# Substitutions in a nanobody directed at an acyl-CoA thioesterase

A glutamate on one of the target's strands stood out in the binding site, forming hydrogen bonds with both CDR1 and CDR2 of the starting nanobody. The target was an acyl-CoA thioesterase from unclassified Caldilineaceae, possibly a single domain of that enzyme. All structures and effects on binding described here were computed, not measured.

Target sequence: MARNAQIDVAVQFSETDLMGVAHHAAWVTWLEMGRLALIDGSGLPYTEIARTHHLSVVSVSLRIRRPLVFGDVARITTVLDNVGSRKVCFAYELHHKHSGVLVGTGATEHVCVDLEGRSSRLPDRVVAALRHEPAQPR

Starting nanobody: QVQLVESGGGLVQPGGSLRLSCAASGFTFSSYSMNWYRQVPGQGLEWVTSISVVGEEYYADSVKGRFTVSRDNPKSTVSLQMNSLKPEDTGVYYCMAVKIGRYFEDHWGQGTQVTVSS

In silico complex, binder last:
Amino acid sequence: MARNAQIDVAVQFSETDLMGVAHHAAWVTWLEMGRLALIDGSGLPYTEIARTHHLSVVSVSLRIRRPLVFGDVARITTVLDNVGSRKVCFAYELHHKHSGVLVGTGATEHVCVDLEGRSSRLPDRVVAALRHEPAQPR
Amino acid sequence: QVQLVESGGGLVQPGGSLRLSCAASGFTFSSYSMNWYRQVPGQGLEWVTSISVVGEEYYADSVKGRFTVSRDNPKSTVSLQMNSLKPEDTGVYYCMAVKIGRYFEDHWGQGTQVTVSS
């Protein structure tokens, strides 16, 4: 089974438009929260990776199937879709927590860069952490 | 060729049970969230249950505690065990697959009739 994480995100008032509907930019932030939870749960937190490398977003795909409003809670399941030598992809499934209905799906693609922003290989320990290898104490 | 084929529908008395099955082919089953919807006479299409790519189960309030969804990824099947059936559960039940990832694809089965009648 691919590495995954689940989080719950409460829709904030500041994330909504005049109709009380969560703006699509908020959904993109929720995807970020989901993938950070997956990475951090691997035993190699993003803050550790960030000392030498970054995962730079090169694409975001989002399908909103139902709107969410202030007061709703989204449950976000994030899974590792693919990990290559220089690229990592995540996939997302979002449900309205209370009702259980599927409210959206998404995907993000990332390239590994060094601290100067130049394309780089993923460190071996990052690839190992993401591929469901046991987390190691630092 | 993508195909979803539902089976297991039929006529049952209130309080009875049915088990629906949906056989999938033509796509990578494990990459899809699997869903059951029903078309109730005189009403719109109603979501019933989902089972995510990681096996998490979601249920509409009207079926919680009575229905159980499951998936068998090696066999590319999703099943719906329906217990304590009520006349309100009567309808055409559709299996629906939602691709998770970069490409947005929905696939629908042809439906199977469930009739709960005294």

Residues were numbered sequentially along each chain, without an antibody numbering scheme. The glutamate, target Glu93, bonded to binder Ser33 and the backbone of binder Val53, within a site composed mostly of strands. Each round made one substitution in the parent, the best design up to that point.

## Round 1: E57P

The first substitution, E57P, improved predicted binding. Neither the glutamate nor the proline at this CDR2 position touched the target consistently, so contacts did not explain the gain. Proline may have stiffened the loop in a useful shape. The variant became the parent.

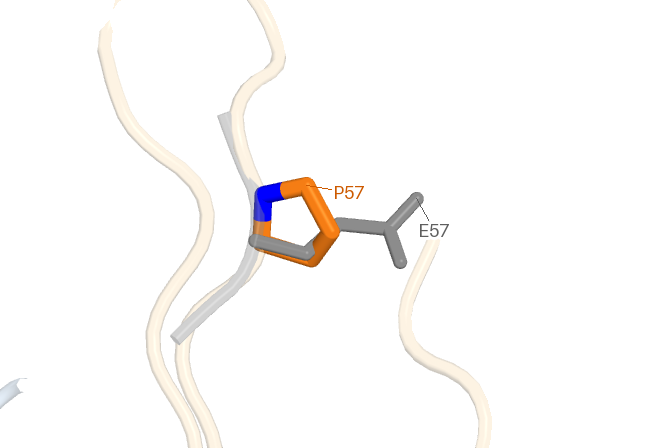
E57P, with no target residue close enough to draw; in the close-ups, the old side chain is gray, the new one orange and target residues blue. Throughout, dashed lines are the polar contacts of just the one model drawn; the discussion ignores those that don't recur across predictions.

## Round 2: I100G

With I100G, predicted engagement with the target faded sharply. Ile100 in CDR3 had packed against target Ala91 and Glu93, whereas the glycine variant could not be placed reliably on the target. Removing the side chain probably sacrificed nonpolar contact and loosened the loop. The parent was retained.

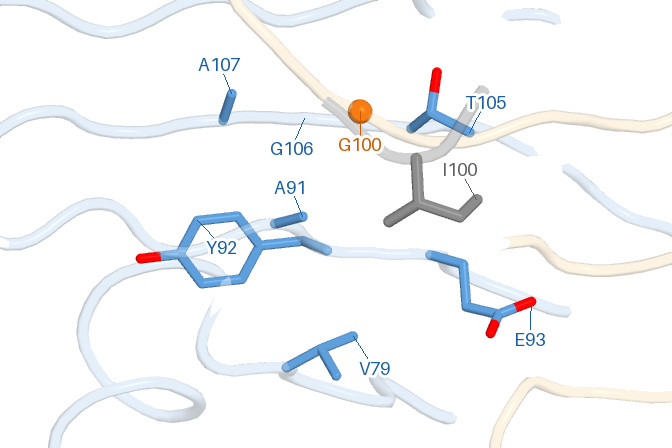
I100G near target Val79, Ala91, Tyr92, Glu93 and Thr105 to Ala107.

## Round 3: R102N

The R102N variant was predicted to be a weaker binder than the parent and was dropped. In this parent, CDR3 Arg102 only brushed target Ser61, Ala107 and Glu109. Asparagine still grazed the first two but no longer reached Glu109, suggesting that a long, positive side chain was useful near that carboxylate.

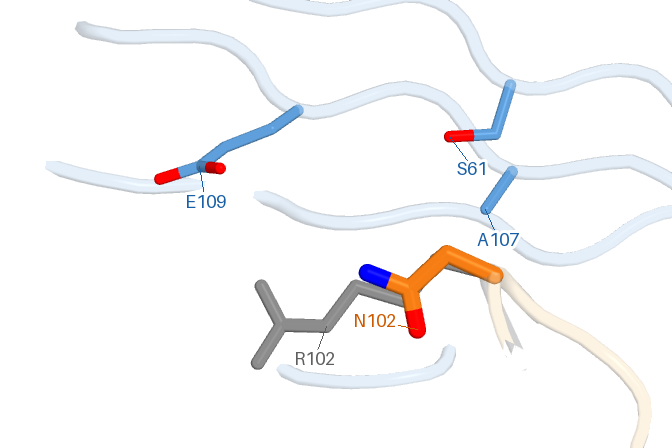
R102N beside target Ser61, Ala107 and Glu109.

## Round 4: F104L

Once F104L was introduced, the modelled interaction weakened greatly. Phe104 in CDR3 had rested on target Ser61, Leu62 and Arg63, and the leucine variant yielded no dependable pose. Leucine is also hydrophobic, but it may have lacked the broad, flat face needed to cover this stretch of strand. Phenylalanine was kept.

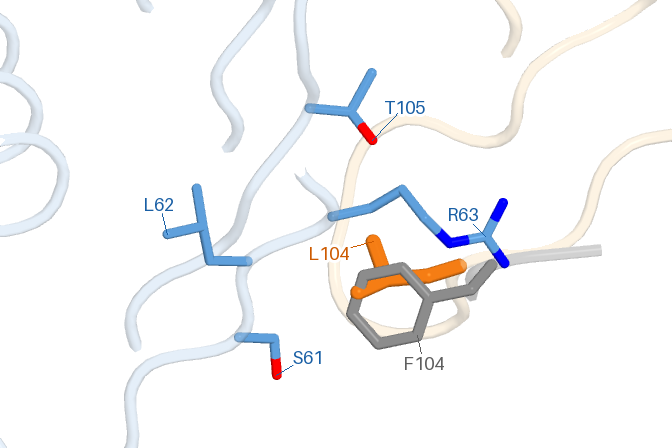
F104L against target Ser61, Leu62, Arg63 and Thr105.

## Round 5: S50D

S50D lowered predicted binding relative to the parent. Ser50 in CDR2 had only skimmed target His95, and aspartate formed a hydrogen bond with it. Elsewhere, binder Val53 gained packing against target Glu93, but binder Ser33 lost its hydrogen bond to that residue. The lost bond, or the cost of burying a charge, may have outweighed the gains. The substitution was not carried forward.

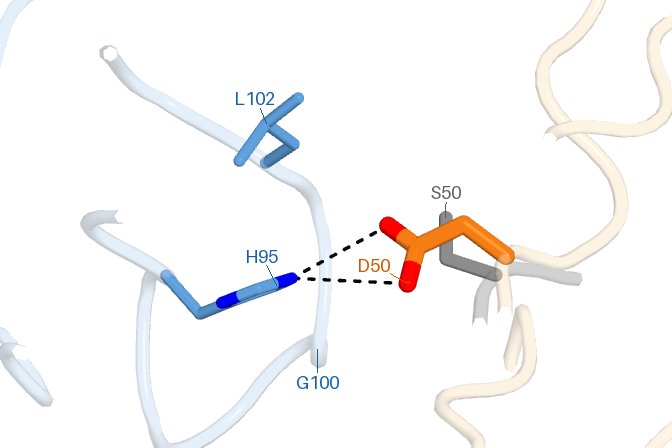
S50D near target His95, Gly100 and Leu102.

## Round 6: E56P

Carrying E56P, the nanobody was predicted to bind far more weakly than the parent. Glu56 in CDR2 had made a hydrogen bond to target Gln6 and a salt bridge with target Arg75. Proline can supply neither, and the variant's position on the target was uncertain. Unlike at neighbouring position 57, proline here displaced an interacting side chain, which probably accounted for the difference. Glu56 stayed.

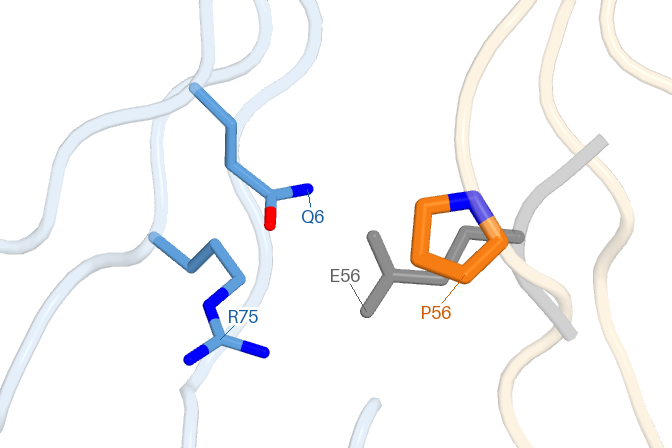
E56P beside target Gln6 and Arg75.

## Round 7: F104I

The next substitution, F104I, greatly worsened predicted binding and was discarded. The CDR3 phenylalanine's packing on target Ser61, Leu62 and Arg63 again gave way to an unreliable model. Isoleucine and leucine branch differently yet fared alike, which pointed to the ring's size or flatness as the missing feature.

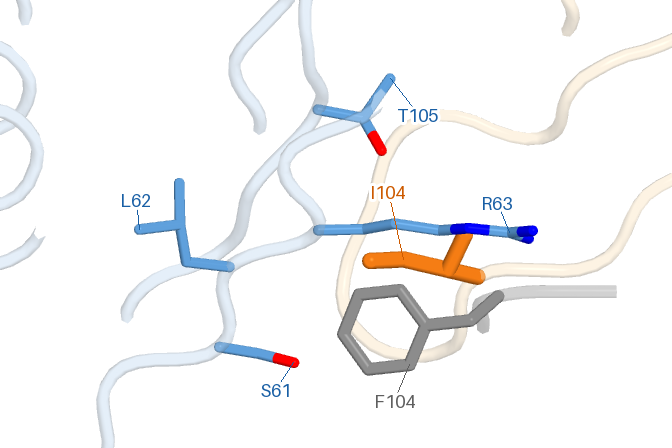
F104I against target Ser61, Leu62, Arg63 and Thr105.

## Round 8: D106H

The D106H variant's computed engagement with the target fell steeply. Asp106 in CDR3 had formed salt bridges with target Arg63 and Arg65, and no trustworthy pose emerged with histidine. Although polar, histidine offers no negative charge to the paired arginines, a likely reason for the loss. The parent was unchanged.

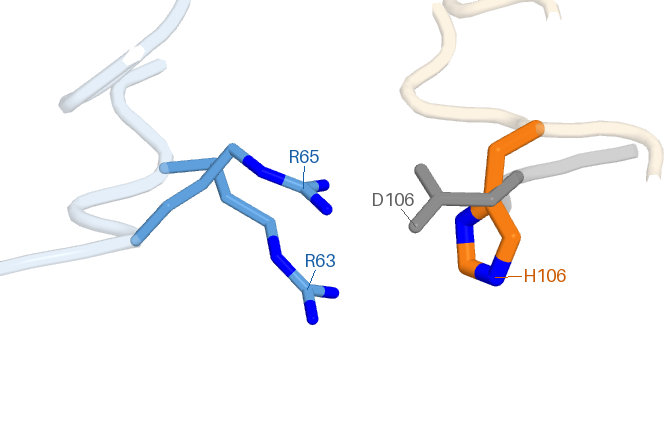
D106H facing target Arg63 and Arg65.

## Round 9: S31K

Built from the same parent, the S31K variant was predicted to be much the stronger binder. Ser31 in CDR1 had made no lasting contact, whereas lysine formed a salt bridge with target Asp81. Its length and positive charge apparently recruited an acidic residue that serine could not engage. The new parent carried E57P/S31K.

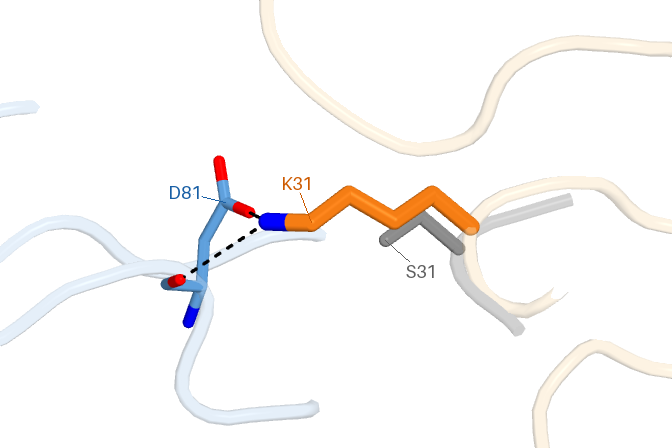
S31K beside target Asp81.

## Round 10: Y59L

After Y59L was introduced, the modelled interaction persisted essentially unaltered. Tyrosine and leucine at this CDR2 position both made only glancing contact with Ser99 in a target loop, so the aromatic ring seemed to contribute little to the interface. With no clear gain, Tyr59 was retained.

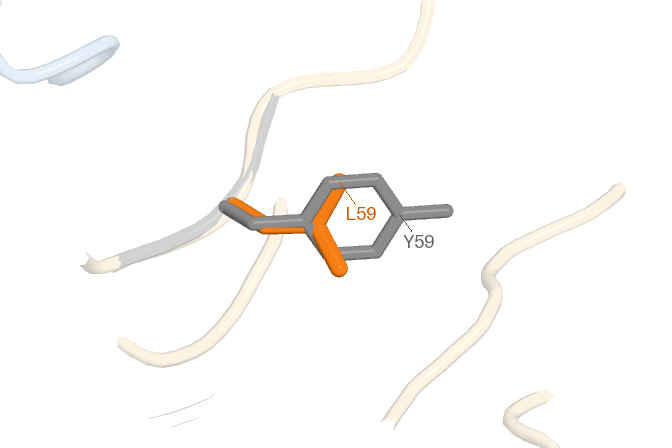
Y59L, with no target residue near enough to be shown.

## Round 11: D106P

D106P sent predicted binding far below that of the parent and was set aside. Proline removed the CDR3 carboxylate that had paired with target Arg63 and Arg65, and the complex could not be modelled with confidence. Backbone strain may have contributed, but the missing charge was the feature shared with histidine.

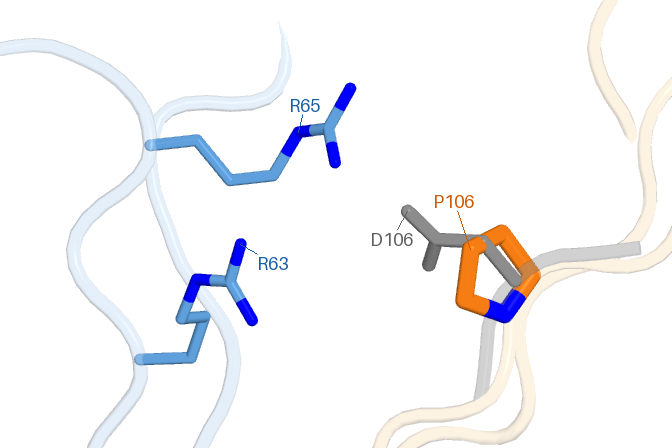
D106P facing target Arg63 and Arg65.

## Round 12: R102V

With R102V in place, the nanobody was expected to be a much weaker binder than the parent. In this parent, CDR3 Arg102 packed against target Glu109 and formed a salt bridge with it. Valine merely grazed target Ala107. Like asparagine, it was presumably too short, and it lacked the charge to pair with Glu109. Arginine remained.

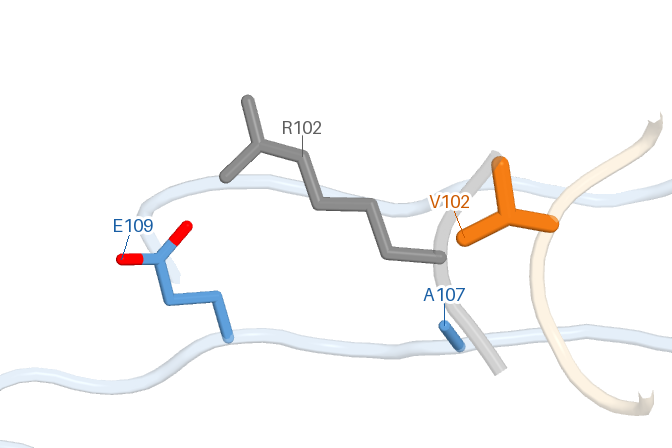
R102V near target Ala107 and Glu109.

## Round 13: D106M

Another CDR3 substitution, D106M, severely reduced predicted binding and was not adopted. The aspartate's salt bridges to target Arg63 and Arg65 could not be made by methionine, and the variant had no well-supported pose. A long, flexible side chain appeared to be no substitute for negative charge.

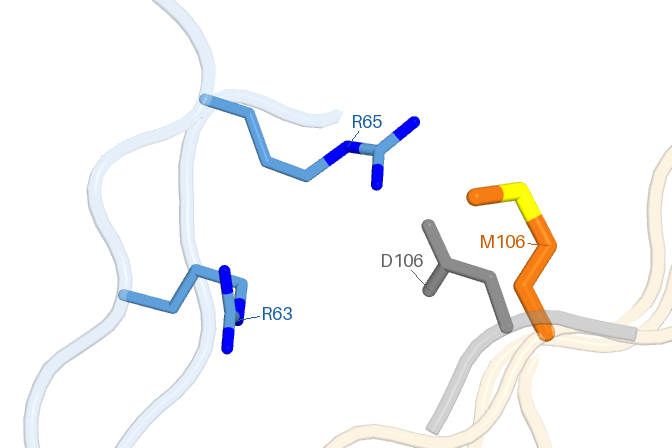
D106M facing target Arg63 and Arg65.

## Round 14: D106F

Modelled engagement dropped heavily in the D106F variant, and the parent stood. Aromatic rings can stack against arginine, but replacing the aspartate that bridged target Arg63 and Arg65 left the binder's placement unresolved. Histidine, proline, methionine and phenylalanine differ widely in shape, so their common lack of a carboxylate was the simplest explanation.

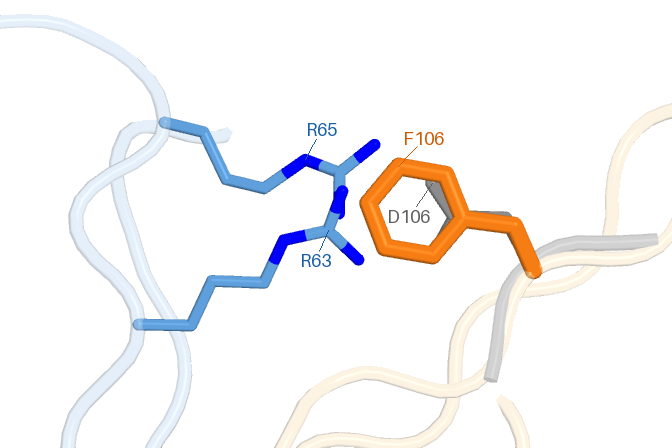
D106F laid onto the earlier design's pose, near target Arg63 and Arg65.

## Round 15: I100V

The I100V variant was predicted to bind more strongly than the parent. Ile100 in CDR3 had packed on target Ala91, Tyr92, Glu93 and Thr105. Valine kept all but Thr105, and binder Phe104 also lost its packing on that threonine. These losses did not themselves explain a gain. Taken with the glycine result, they suggested that the position needed a nonpolar side chain, with the slightly smaller one fitting more easily. The parent now carried E57P/S31K/I100V.

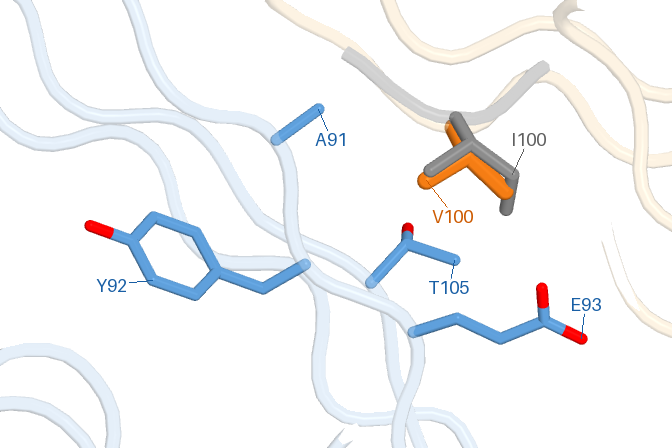
I100V against target Ala91, Tyr92, Glu93 and Thr105.

## Round 16: V54L

Once V54L was introduced, the predicted interaction weakened greatly. Val54 in CDR2 had packed against target Asn4 and Thr77, and leucine kept these contacts while adding target Val79. The contacts therefore did not account for the decline, although the larger side chain may have crowded the site or strained the loop. Valine was retained.

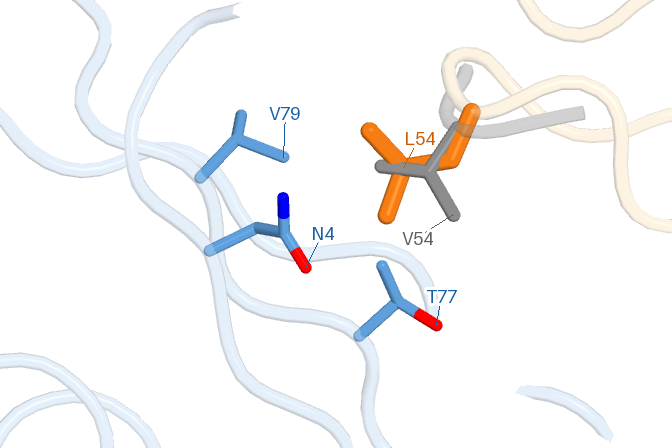
V54L against target Asn4, Thr77 and Val79.

## The resulting design

The best design overall carried E57P/S31K/I100V. It was predicted to bind far better than the starting nanobody, with a confidently modelled interface.

Final sequence: QVQLVESGGGLVQPGGSLRLSCAASGFTFSKYSMNWYRQVPGQGLEWVTSISVVGEPYYADSVKGRFTVSRDNPKSTVSLQMNSLKPEDTGVYYCMAVKVGRYFEDHWGQGTQVTVSS

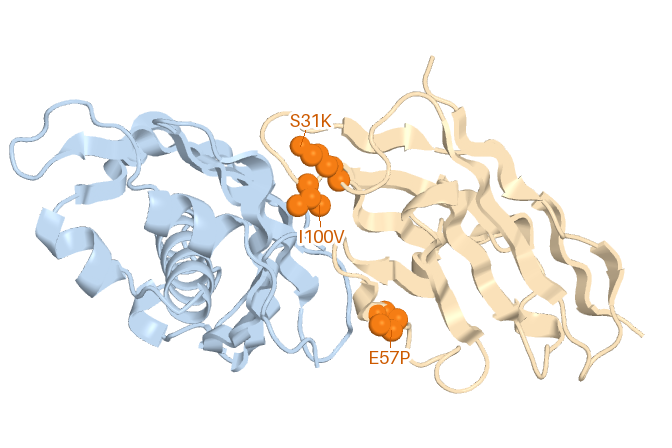
The whole final complex, with the target pale blue, the binder pale orange and the side chains that differ from the start as orange spheres.

## What the predictions favored

The predictions favored charges matched to the target's: binder Asp106 against Arg63 and Arg65, Glu56 against Arg75 and Gln6, Arg102 against Glu109, and Lys31 against Asp81. Among nonpolar contacts, they favored the aromatic ring of binder Phe104 over target Ser61 to Arg63, and compact valines at position 100, on target Ala91 to Glu93, and position 54, on target Asn4 and Thr77.

Binder Ser33 and Val53 hydrogen-bonded to target Glu93, while binder Trp47, Tyr58 and Val98 packed around the target's Gly100 to Leu102 loop, though none of these binder residues was varied. At the margins, proline was favored at position 57, and position 59 tolerated leucine.

The predictions argued against removing the paired charges, exchanging the ring at 104 for an aliphatic side chain, stripping position 100 to glycine, enlarging position 54 to leucine or placing aspartate at 50. An added contact was not sufficient by itself, and the favored side chains appeared to be those whose size and charge suited the target surface facing them.